Student: What surface does this nanobody cover on its target, an ABM domain-containing protein from Bacillaceae?

The target sequence is: MFVKVYEYHIREESMEEYYRIQQKAGEIYKKYIDVETTYLQSKEDSSKWMEIAKYESEEDYQKALALINQEKEIQELFKAFEAILLSEPNMIRDEDFMDRKEISNS

The starting nanobody is: QVQLVESGGGLVQAGGSLRLSCAASRSSFSPFSMGWYRQAPGKQRELVADIDIDGDTDYADSVKGRFTIARDNAKNTAYLQMNSLKPEDTAVYYCNALRFDGPFRRLWGQGTQVTVSS

Backbone model:
Amino acid sequence: MFVKVYEYHIREESMEEYYRIQQKAGEIYKKYIDVETTYLQSKEDSSKWMEIAKYESEEDYQKALALINQEKEIQELFKAFEAILLSEPNMIRDEDFMDRKEISNS
Amino acid sequence: QVQLVESGGGLVQAGGSLRLSCAASRSSFSPFSMGWYRQAPGKQRELVADIDIDGDTDYADSVKGRFTIARDNAKNTAYLQMNSLKPEDTAVYYCNALRFDGPFRRLWGQGTQVTVSS
């Protein structure tokens, strides 16, 4: 399982817009791929967010993104998201992880 | 990991032409928008032209009728044809690509110098 983790900062006064953007992005994702996404807000810094997205494979992720980027609505969502970021554009930190099934405590 | 590689800049006399190219380093890269910005010394970076994946274009007023942007989606490459160049077009030209990658990303090339002599 391929896991992407993102970390970024959002203007606190823009939380309603953030929720709208993520809901619309989720609607676009559903056309092309099933993804399990968890959204975490820091308790110590309410502007700080982490996204954890789980995909079946990196290949599935790359195929879906190619199709998603052809959606006209992506341009409007880009403008909306860029407008609510606190950090400078493209300062989103990300890291790719592999789910290690050998270690599970459920 | 994806890099934008510009080419085609240089020195040209006023009234001349140049063609800039910008290619993504990976063939699987599929930006929803590609374009060009420019920055002259002491000025802010400004949009010159952009083109989306369907071929819809936007141009700065100062270049309309002289510059033409095109893209080859199969090669993830954008081209800027610059005709009737003026000394005022002298700047570093930066390729730009916009992509949804989970969160949204804006990618920049390293820039290419265009110098128009009178």
């Amino acid at each position: 399982m391929f896991v992407k983790v993102y970390e970024y900062h959002i203007r606190e006064e823009s939380m309603e817009e953030y929720y709208r953007i993520q809901q619309k992005a989720g609607e676009i994702y559903k056309k092309y791929i099933d993804v399990e996404t968890t959204y975490l807000q820091s308790k110590e810094d309410s502007s700080k967010w982490m996204e954890i997205a789980k995909y079946e494979s990196e290949e599935d992720y790359q195929k879906a993104l190619a199709l998603i980027n052809q959606e006209k609505e992506i341009q409007e969502l880009f403008k909306a998201f860029e407008a609510i970021l606190l950090s400078e554009p493209n300062m989103i930190r990300d890291e790719d992880f592999m789910d290690r099934k050998e270690i599970s405590n459920s | 990991q994806v890099q934008l590689v510009e080419s085609g800049g240089g020195l040209v006399q006023a009234g001349g032409s140049l063609r800039l190219s910008c290619a993504a380093s990976r063939s699987s890269f599929s930006p929803f928008s590609m374009g060009w910005y420019r920055q002259a010394p002491g000025k802010q970076r400004e949009l010159v032209a952009d083109i989306d994946i369907d071929g819809d274009t936007d141009y700065a007023d100062s270049v309309k009728g002289r510059f033409t942007i095109a893209r080859d989606n199969a090669k993830n490459t954008a081209y800027l044809q610059m005709n009737s160049l003026k000394p005022e077009d002298t700047a570093v030209y930066y390729c730009n690509a916009l992509r949804f990658d989970g969160p949204f990303r804006r990618l920049w090339g390293q820039g290419t110098q265009v110098t128009v002599s009178s």

Tutor: It covers a helical face rich in aromatic and aliphatic side chains, and reaches the neighbouring strands. CDR1 and CDR2 sit against the helices, while CDR3 spans helices and strands. Numbering runs sequentially along each chain, without an antibody scheme. Every structure and binding change here is a computed prediction, unconfirmed by measurement.

Student: How does p.Phe32His, in CDR1, fare against the starting design?

Tutor: It is predicted to fare far better, and becomes the incumbent. The binder's Phe32 rests against target Asn69, Ile74, Gln75 and Phe78. Histidine keeps that packing and adds hydrogen bonds to Gln75 and the Asn69 backbone. A ring with polar atoms probably suits this partly polar patch, although contacts also shift elsewhere.

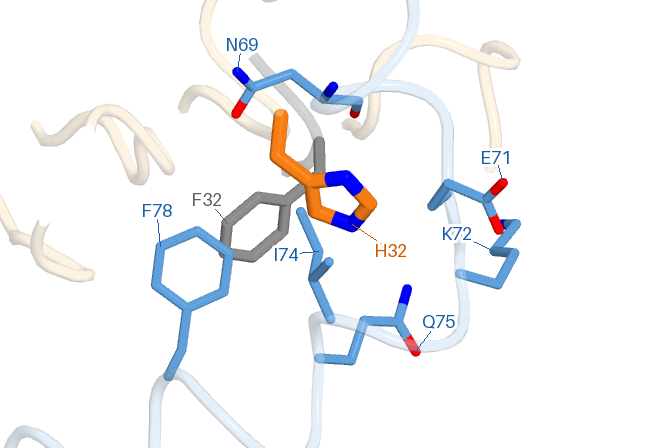
The p.Phe32His site with target Asn69, Ile74, Gln75 and Phe78, showing the old side chain in gray, the new one in orange and target residues in blue. The close-ups each come from a single predicted structure, whose polar contacts are dashed; the description keeps to bonds found in a majority of the models.

Student: Where does p.Leu98Glu, in CDR3, stand relative to the incumbent?

Tutor: Far behind, by prediction. Both side chains lie against target Phe78, but a carboxylate is probably a poor substitute for leucine beside an aromatic ring. The binder's His32 also loses its hydrogen bonds to Gln75 and the Asn69 backbone.

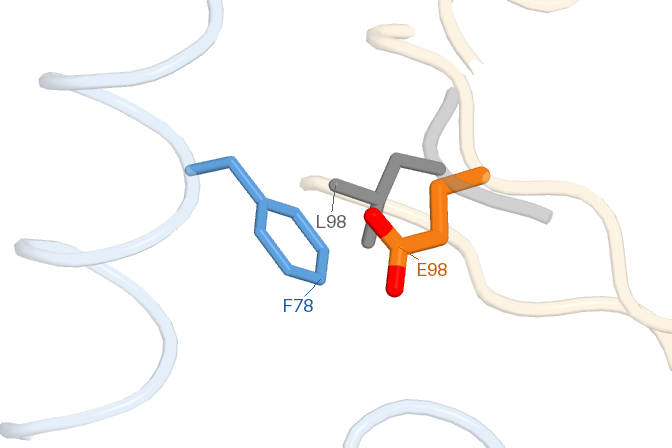
The p.Leu98Glu site with target Phe78.

Student: Will p.Asp54Gly, in CDR2, let the binder engage more strongly?

Tutor: No, less strongly in the model. The binder's Asp54 packs against target Lys72 and forms a salt bridge with it, whereas glycine makes no lasting contact. Losing that charge pair is the likely cost.

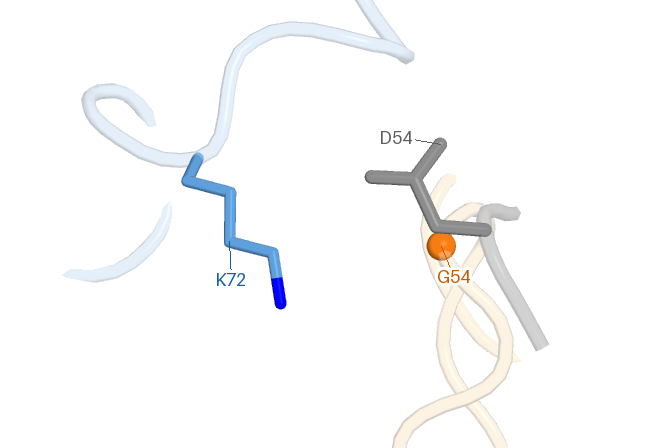
The p.Asp54Gly site with target Lys72.

Student: Do p.Phe100Leu and p.Pro103Phe together, both in CDR3, improve recognition?

Tutor: No, predicted recognition worsens greatly. In the incumbent, Phe100 nestles among target Ala25, Tyr29, Ile68 and Ile74, and Pro103 meets Tyr6, Tyr8, Phe81 and Ile92. The mutant has no reliable pose, so its contacts are unknown, and neither mutation can be blamed alone.

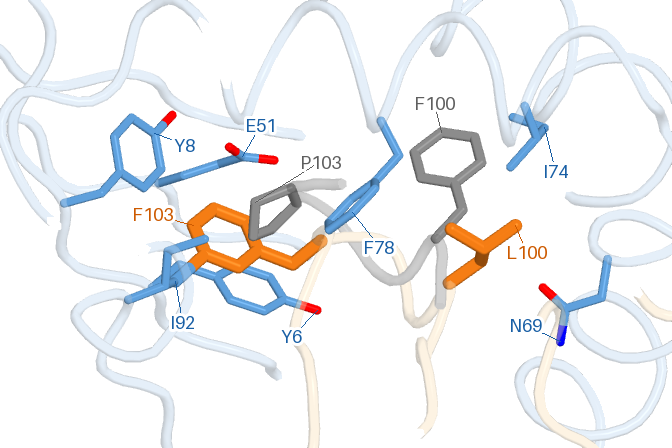
The p.Phe100Leu and p.Pro103Phe sites with target Tyr6, Tyr8, Asn69, Ile74, Phe78 and Ile92.

Student: Is p.Pro103Val expected to increase affinity?

Tutor: Yes, an increase is expected, and this mutant becomes the incumbent. Valine keeps proline's contacts with target Tyr6, Tyr8 and Ile92, but not Phe81. The binder's Asp101 regains backbone hydrogen bonds to Tyr6 and Tyr61, and Phe100 reaches Leu65, though His32 loses its bond to Gln75. Replacing the rigid proline with another compact residue may let the loop settle better.

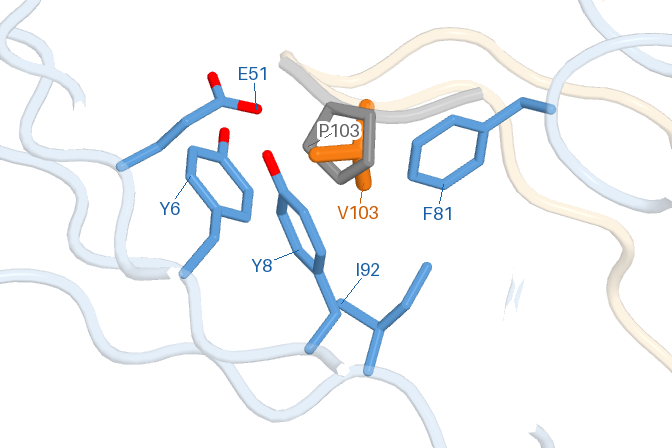
The p.Pro103Val site with target Tyr6, Tyr8, Phe81 and Ile92.

Student: Compare p.Gly102Asp, in CDR3, with the incumbent: which binds more tightly?

Tutor: The incumbent, by a wide predicted margin. The binder's Gly102 only grazes target Tyr6, Tyr29, Glu51 and Leu65, and with aspartate no convincing pose emerges. There may be no room for a side chain, or the loop may need glycine's backbone freedom.

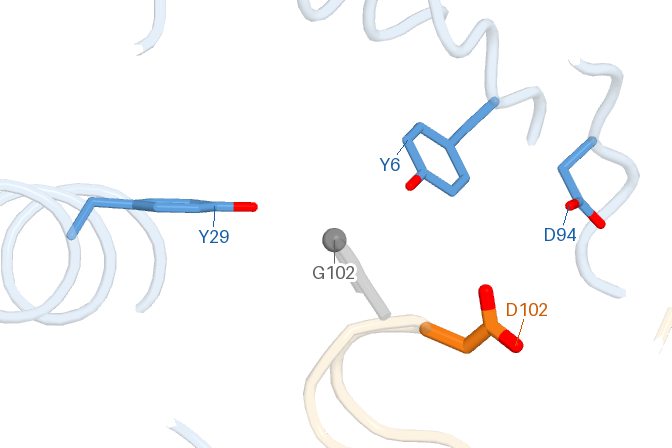
The p.Gly102Asp mutant laid onto the earlier design's pose, with target Tyr6, Tyr29 and Asp94.

Student: How does p.Asp52Leu in CDR2, combined with p.Asp101Val in CDR3, fare?

Tutor: It is predicted to fare far worse. Binder position 52 only brushes target Gln75 with either residue. Asp101 makes backbone hydrogen bonds to target Tyr6 and Tyr61, whereas valine merely skims Lys4, Tyr61 and Leu65. The binder's Phe100 also loses its backbone bond to Asn69. The lost bonds point toward position 101, but this pair cannot establish that.

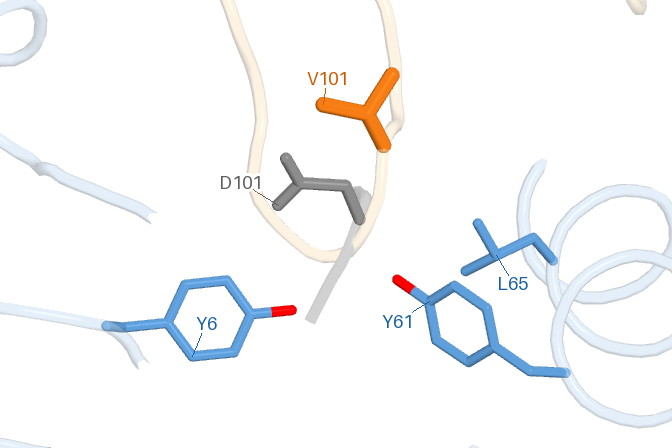
The p.Asp101Val site in the double mutant, with target Tyr6, Tyr61 and Leu65.

Student: Where does p.Asp101Val stand on its own?

Tutor: Far behind the incumbent in the prediction, so it is damaging without any change at 52. No dependable pose is found. The binder's Asp101 lies near the like charge of target Asp94, so removing it might look attractive. Yet aspartate may help hold the loop in the shape its backbone bonds require.

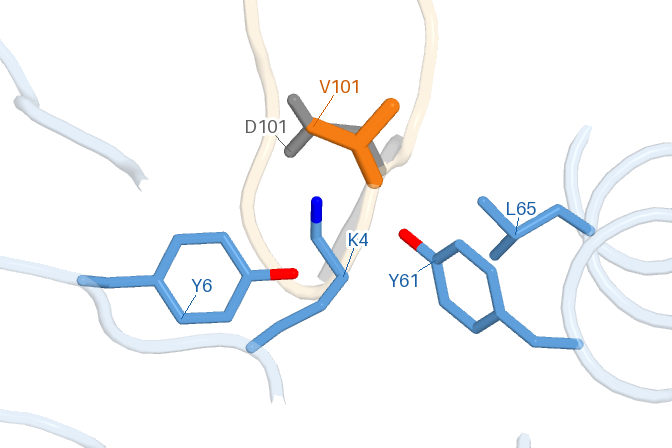
The p.Asp101Val site with target Lys4, Tyr6, Tyr61 and Leu65.

Student: Will p.Gly102Tyr let the binder engage more strongly?

Tutor: No, far less strongly, according to the model. Glycine's light contacts give way to an uncertain pose, as they do with aspartate. Since a small acid and a large neutral ring both fare badly, space or backbone shape is a likelier explanation than charge alone.

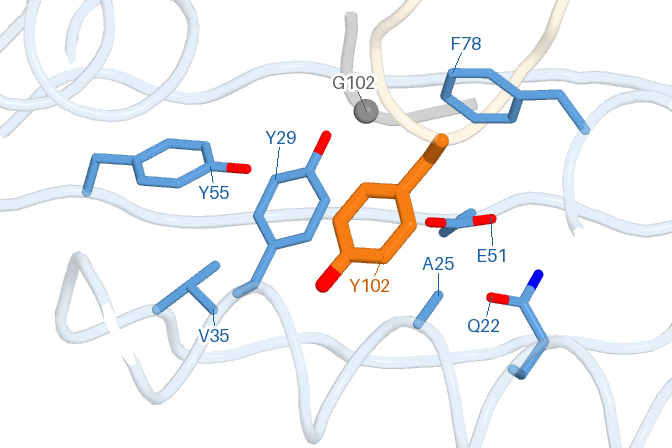
The p.Gly102Tyr site with target Ala25, Tyr29, Glu51, Tyr55 and Phe78.

Student: Does p.Leu98Met improve recognition?

Tutor: No, computed recognition worsens greatly. Methionine lies against target Phe78 just as leucine does, and the binder's Asp54 stops packing against Lys72. Those contacts do not explain so large a drop, but being hydrophobic is apparently not enough at 98.

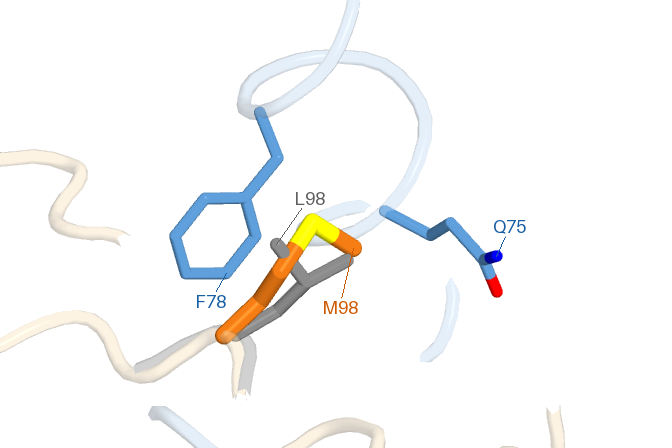
The p.Leu98Met site with target Gln75 and Phe78.

Student: Is p.Val103Ile expected to increase affinity?

Tutor: No, a large decrease is expected. Isoleucine keeps valine's contacts with target Tyr6, Tyr8 and Ile92, and adds Phe81. The contacts do not account for the loss. The extra carbon might crowd the site; in any case, touching more of the target need not help.

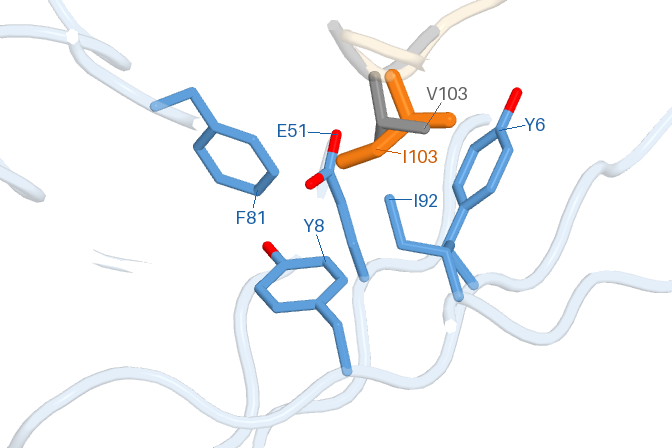
The p.Val103Ile site with target Tyr6, Tyr8, Phe81 and Ile92.

Student: Which binds more tightly, p.Leu98Val or the incumbent?

Tutor: The incumbent is predicted to, though by less than against glutamate or methionine. Valine still meets target Phe78, but the binder's His32 loses that ring, and its Asp56 loses a salt bridge to Lys72. Leucine's particular shape may help position the surrounding loops.

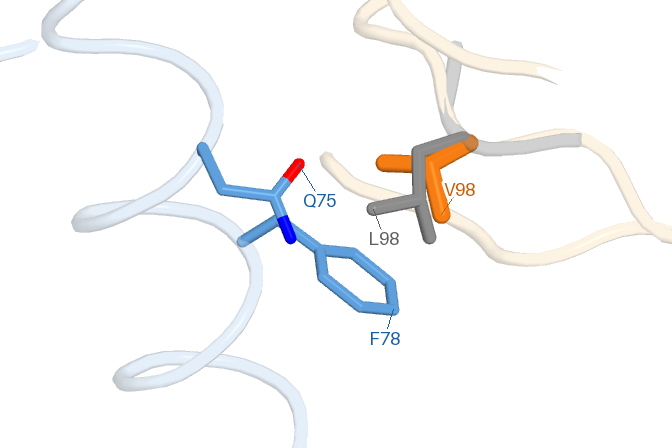
The p.Leu98Val site with target Gln75 and Phe78.

Student: How does p.Phe100Trp fare?

Tutor: Far worse, in the prediction. The binder's Phe100 sits against target Tyr29, Leu65, Ile68 and Phe78. Tryptophan keeps the backbone bond to Asn69 and adds a hydrogen bond to Tyr29, but trades Leu65 and Ile68 for Ala25, Ile74, Leu77 and Phe81. Meanwhile the binder's Phe104 loses target Ile21 and Ala25, suggesting that the larger ring intrudes on its neighbour's space.

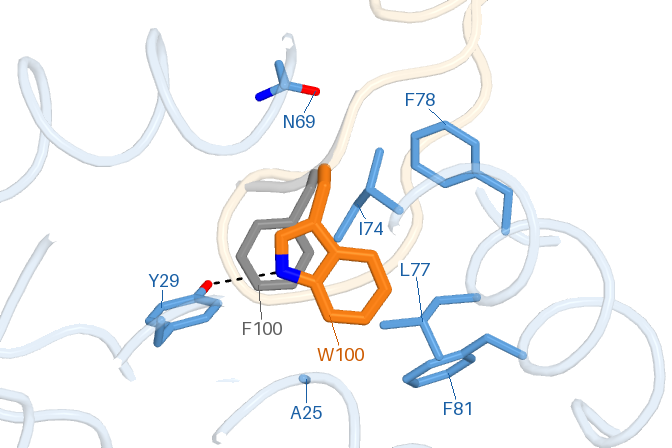
The p.Phe100Trp site with target Ala25, Tyr29, Asn69, Ile74, Leu77, Phe78 and Phe81.

Student: Where does p.Asp101Trp stand?

Tutor: It is predicted to fall far behind. Aspartate's backbone bonds to target Tyr6 and Tyr61 give way to a pose too uncertain to interpret. Together with valine, this suggests that the loop needs a small polar or acidic residue here.

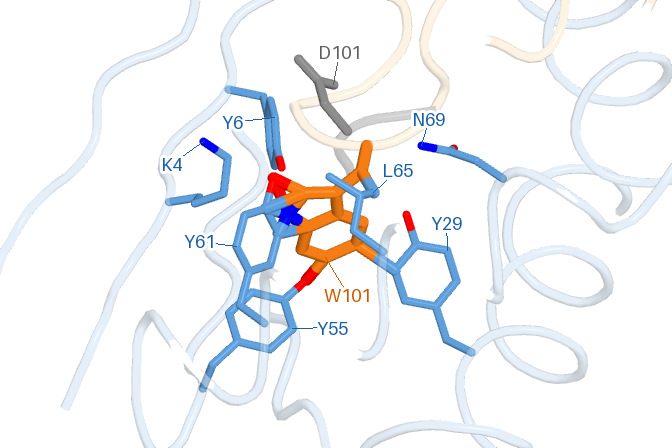
The p.Asp101Trp site with target Lys4, Tyr6, Tyr29, Tyr61 and Leu65.

Student: Will p.Ser28Thr in CDR1, together with p.Asp52Leu, let the binder engage more strongly?

Tutor: Yes, far more strongly by prediction, and this mutant becomes the incumbent. The binder's Ser28 hardly reaches target Gln62, whereas threonine, with its added methyl group, packs against it. Next door, the binder's Phe29 gains contacts with Tyr61, Leu65 and Ala66. Leu52, like the aspartate before it, only grazes target Lys72 and Gln75. Better seating of CDR1 is a plausible cause, but neither mutation is tested alone, so the credit belongs to the pair.

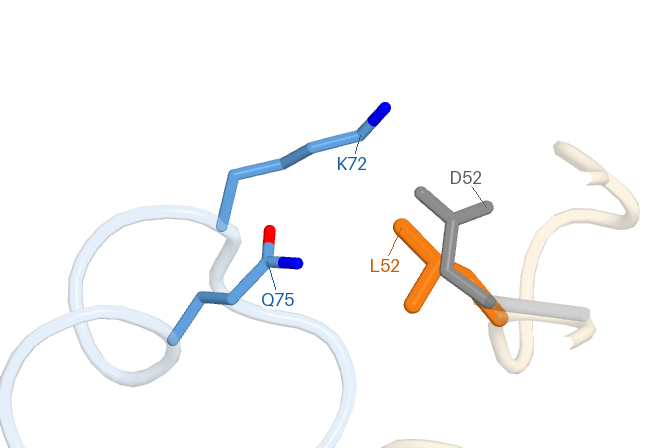
The p.Asp52Leu site in the double mutant, with target Lys72 and Gln75.

Student: Do p.Leu98Ser and p.Phe100Leu together improve recognition?

Tutor: No, modelled recognition worsens greatly. Serine still touches target Phe78. Leucine at 100 keeps Tyr29, Ile68 and the backbone bond to Asn69, but exchanges Leu65 and Phe78 for Ile74. Despite new hydrogen bonds from the binder's Asp101 and Gly102, its Thr28 loses Gln62, and Phe29 loses Tyr61 and Leu65. Shrinking both side chains may unsettle the interface, though their separate effects are unresolved.

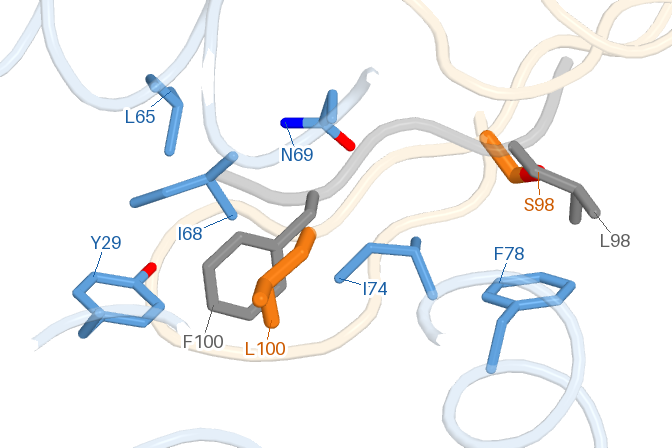
The p.Leu98Ser and p.Phe100Leu sites with target Tyr29, Leu65, Ile68, Asn69, Ile74 and Phe78.

Student: Which design comes out best overall?

Tutor: The one carrying p.Ser28Thr, p.Phe32His, p.Asp52Leu and p.Pro103Val. It is predicted to bind far better than the start, with a confidently modelled interface.

Its sequence is: QVQLVESGGGLVQAGGSLRLSCAASRSTFSPHSMGWYRQAPGKQRELVADILIDGDTDYADSVKGRFTIARDNAKNTAYLQMNSLKPEDTAVYYCNALRFDGVFRRLWGQGTQVTVSS

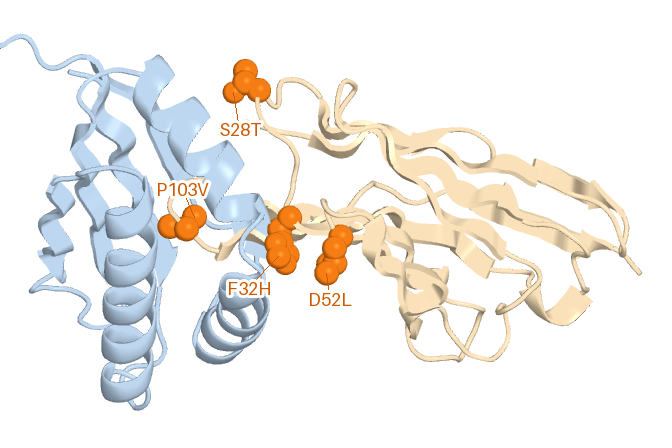
The whole final complex, with the target in pale blue, the binder in pale orange and side chains that differ from the start as orange spheres.

Student: What does this target want from a binder?

Tutor: The predictions favor a closely fitted CDR3. Leu98, Phe100 and Phe104 gather around target Phe78 and the hydrophobic face of the helices. Asp101 bonds through its backbone to Tyr6 and Tyr61, Gly102 stays free of a side chain, and a compact Val103 covers Tyr6, Tyr8 and Ile92.

Around that core, they favor a polar ring at binder position 32, beside target Asn69, and Thr28 paired with Leu52, with Phe29 lying against the helix. Complementary charges line the edge: binder Asp54 and Asp56 meet Lys72, while Arg105 and Arg106 meet Asp94 and Glu82. Of these, only Asp54 is tested, and Phe29 and Phe104 are likewise supported by contacts alone.

The predictions argue against replacing Leu98, enlarging positions 100, 102 or 103, putting a hydrophobic residue at 101, or removing the acid at 54. On this surface, fit appears to matter more than added contact.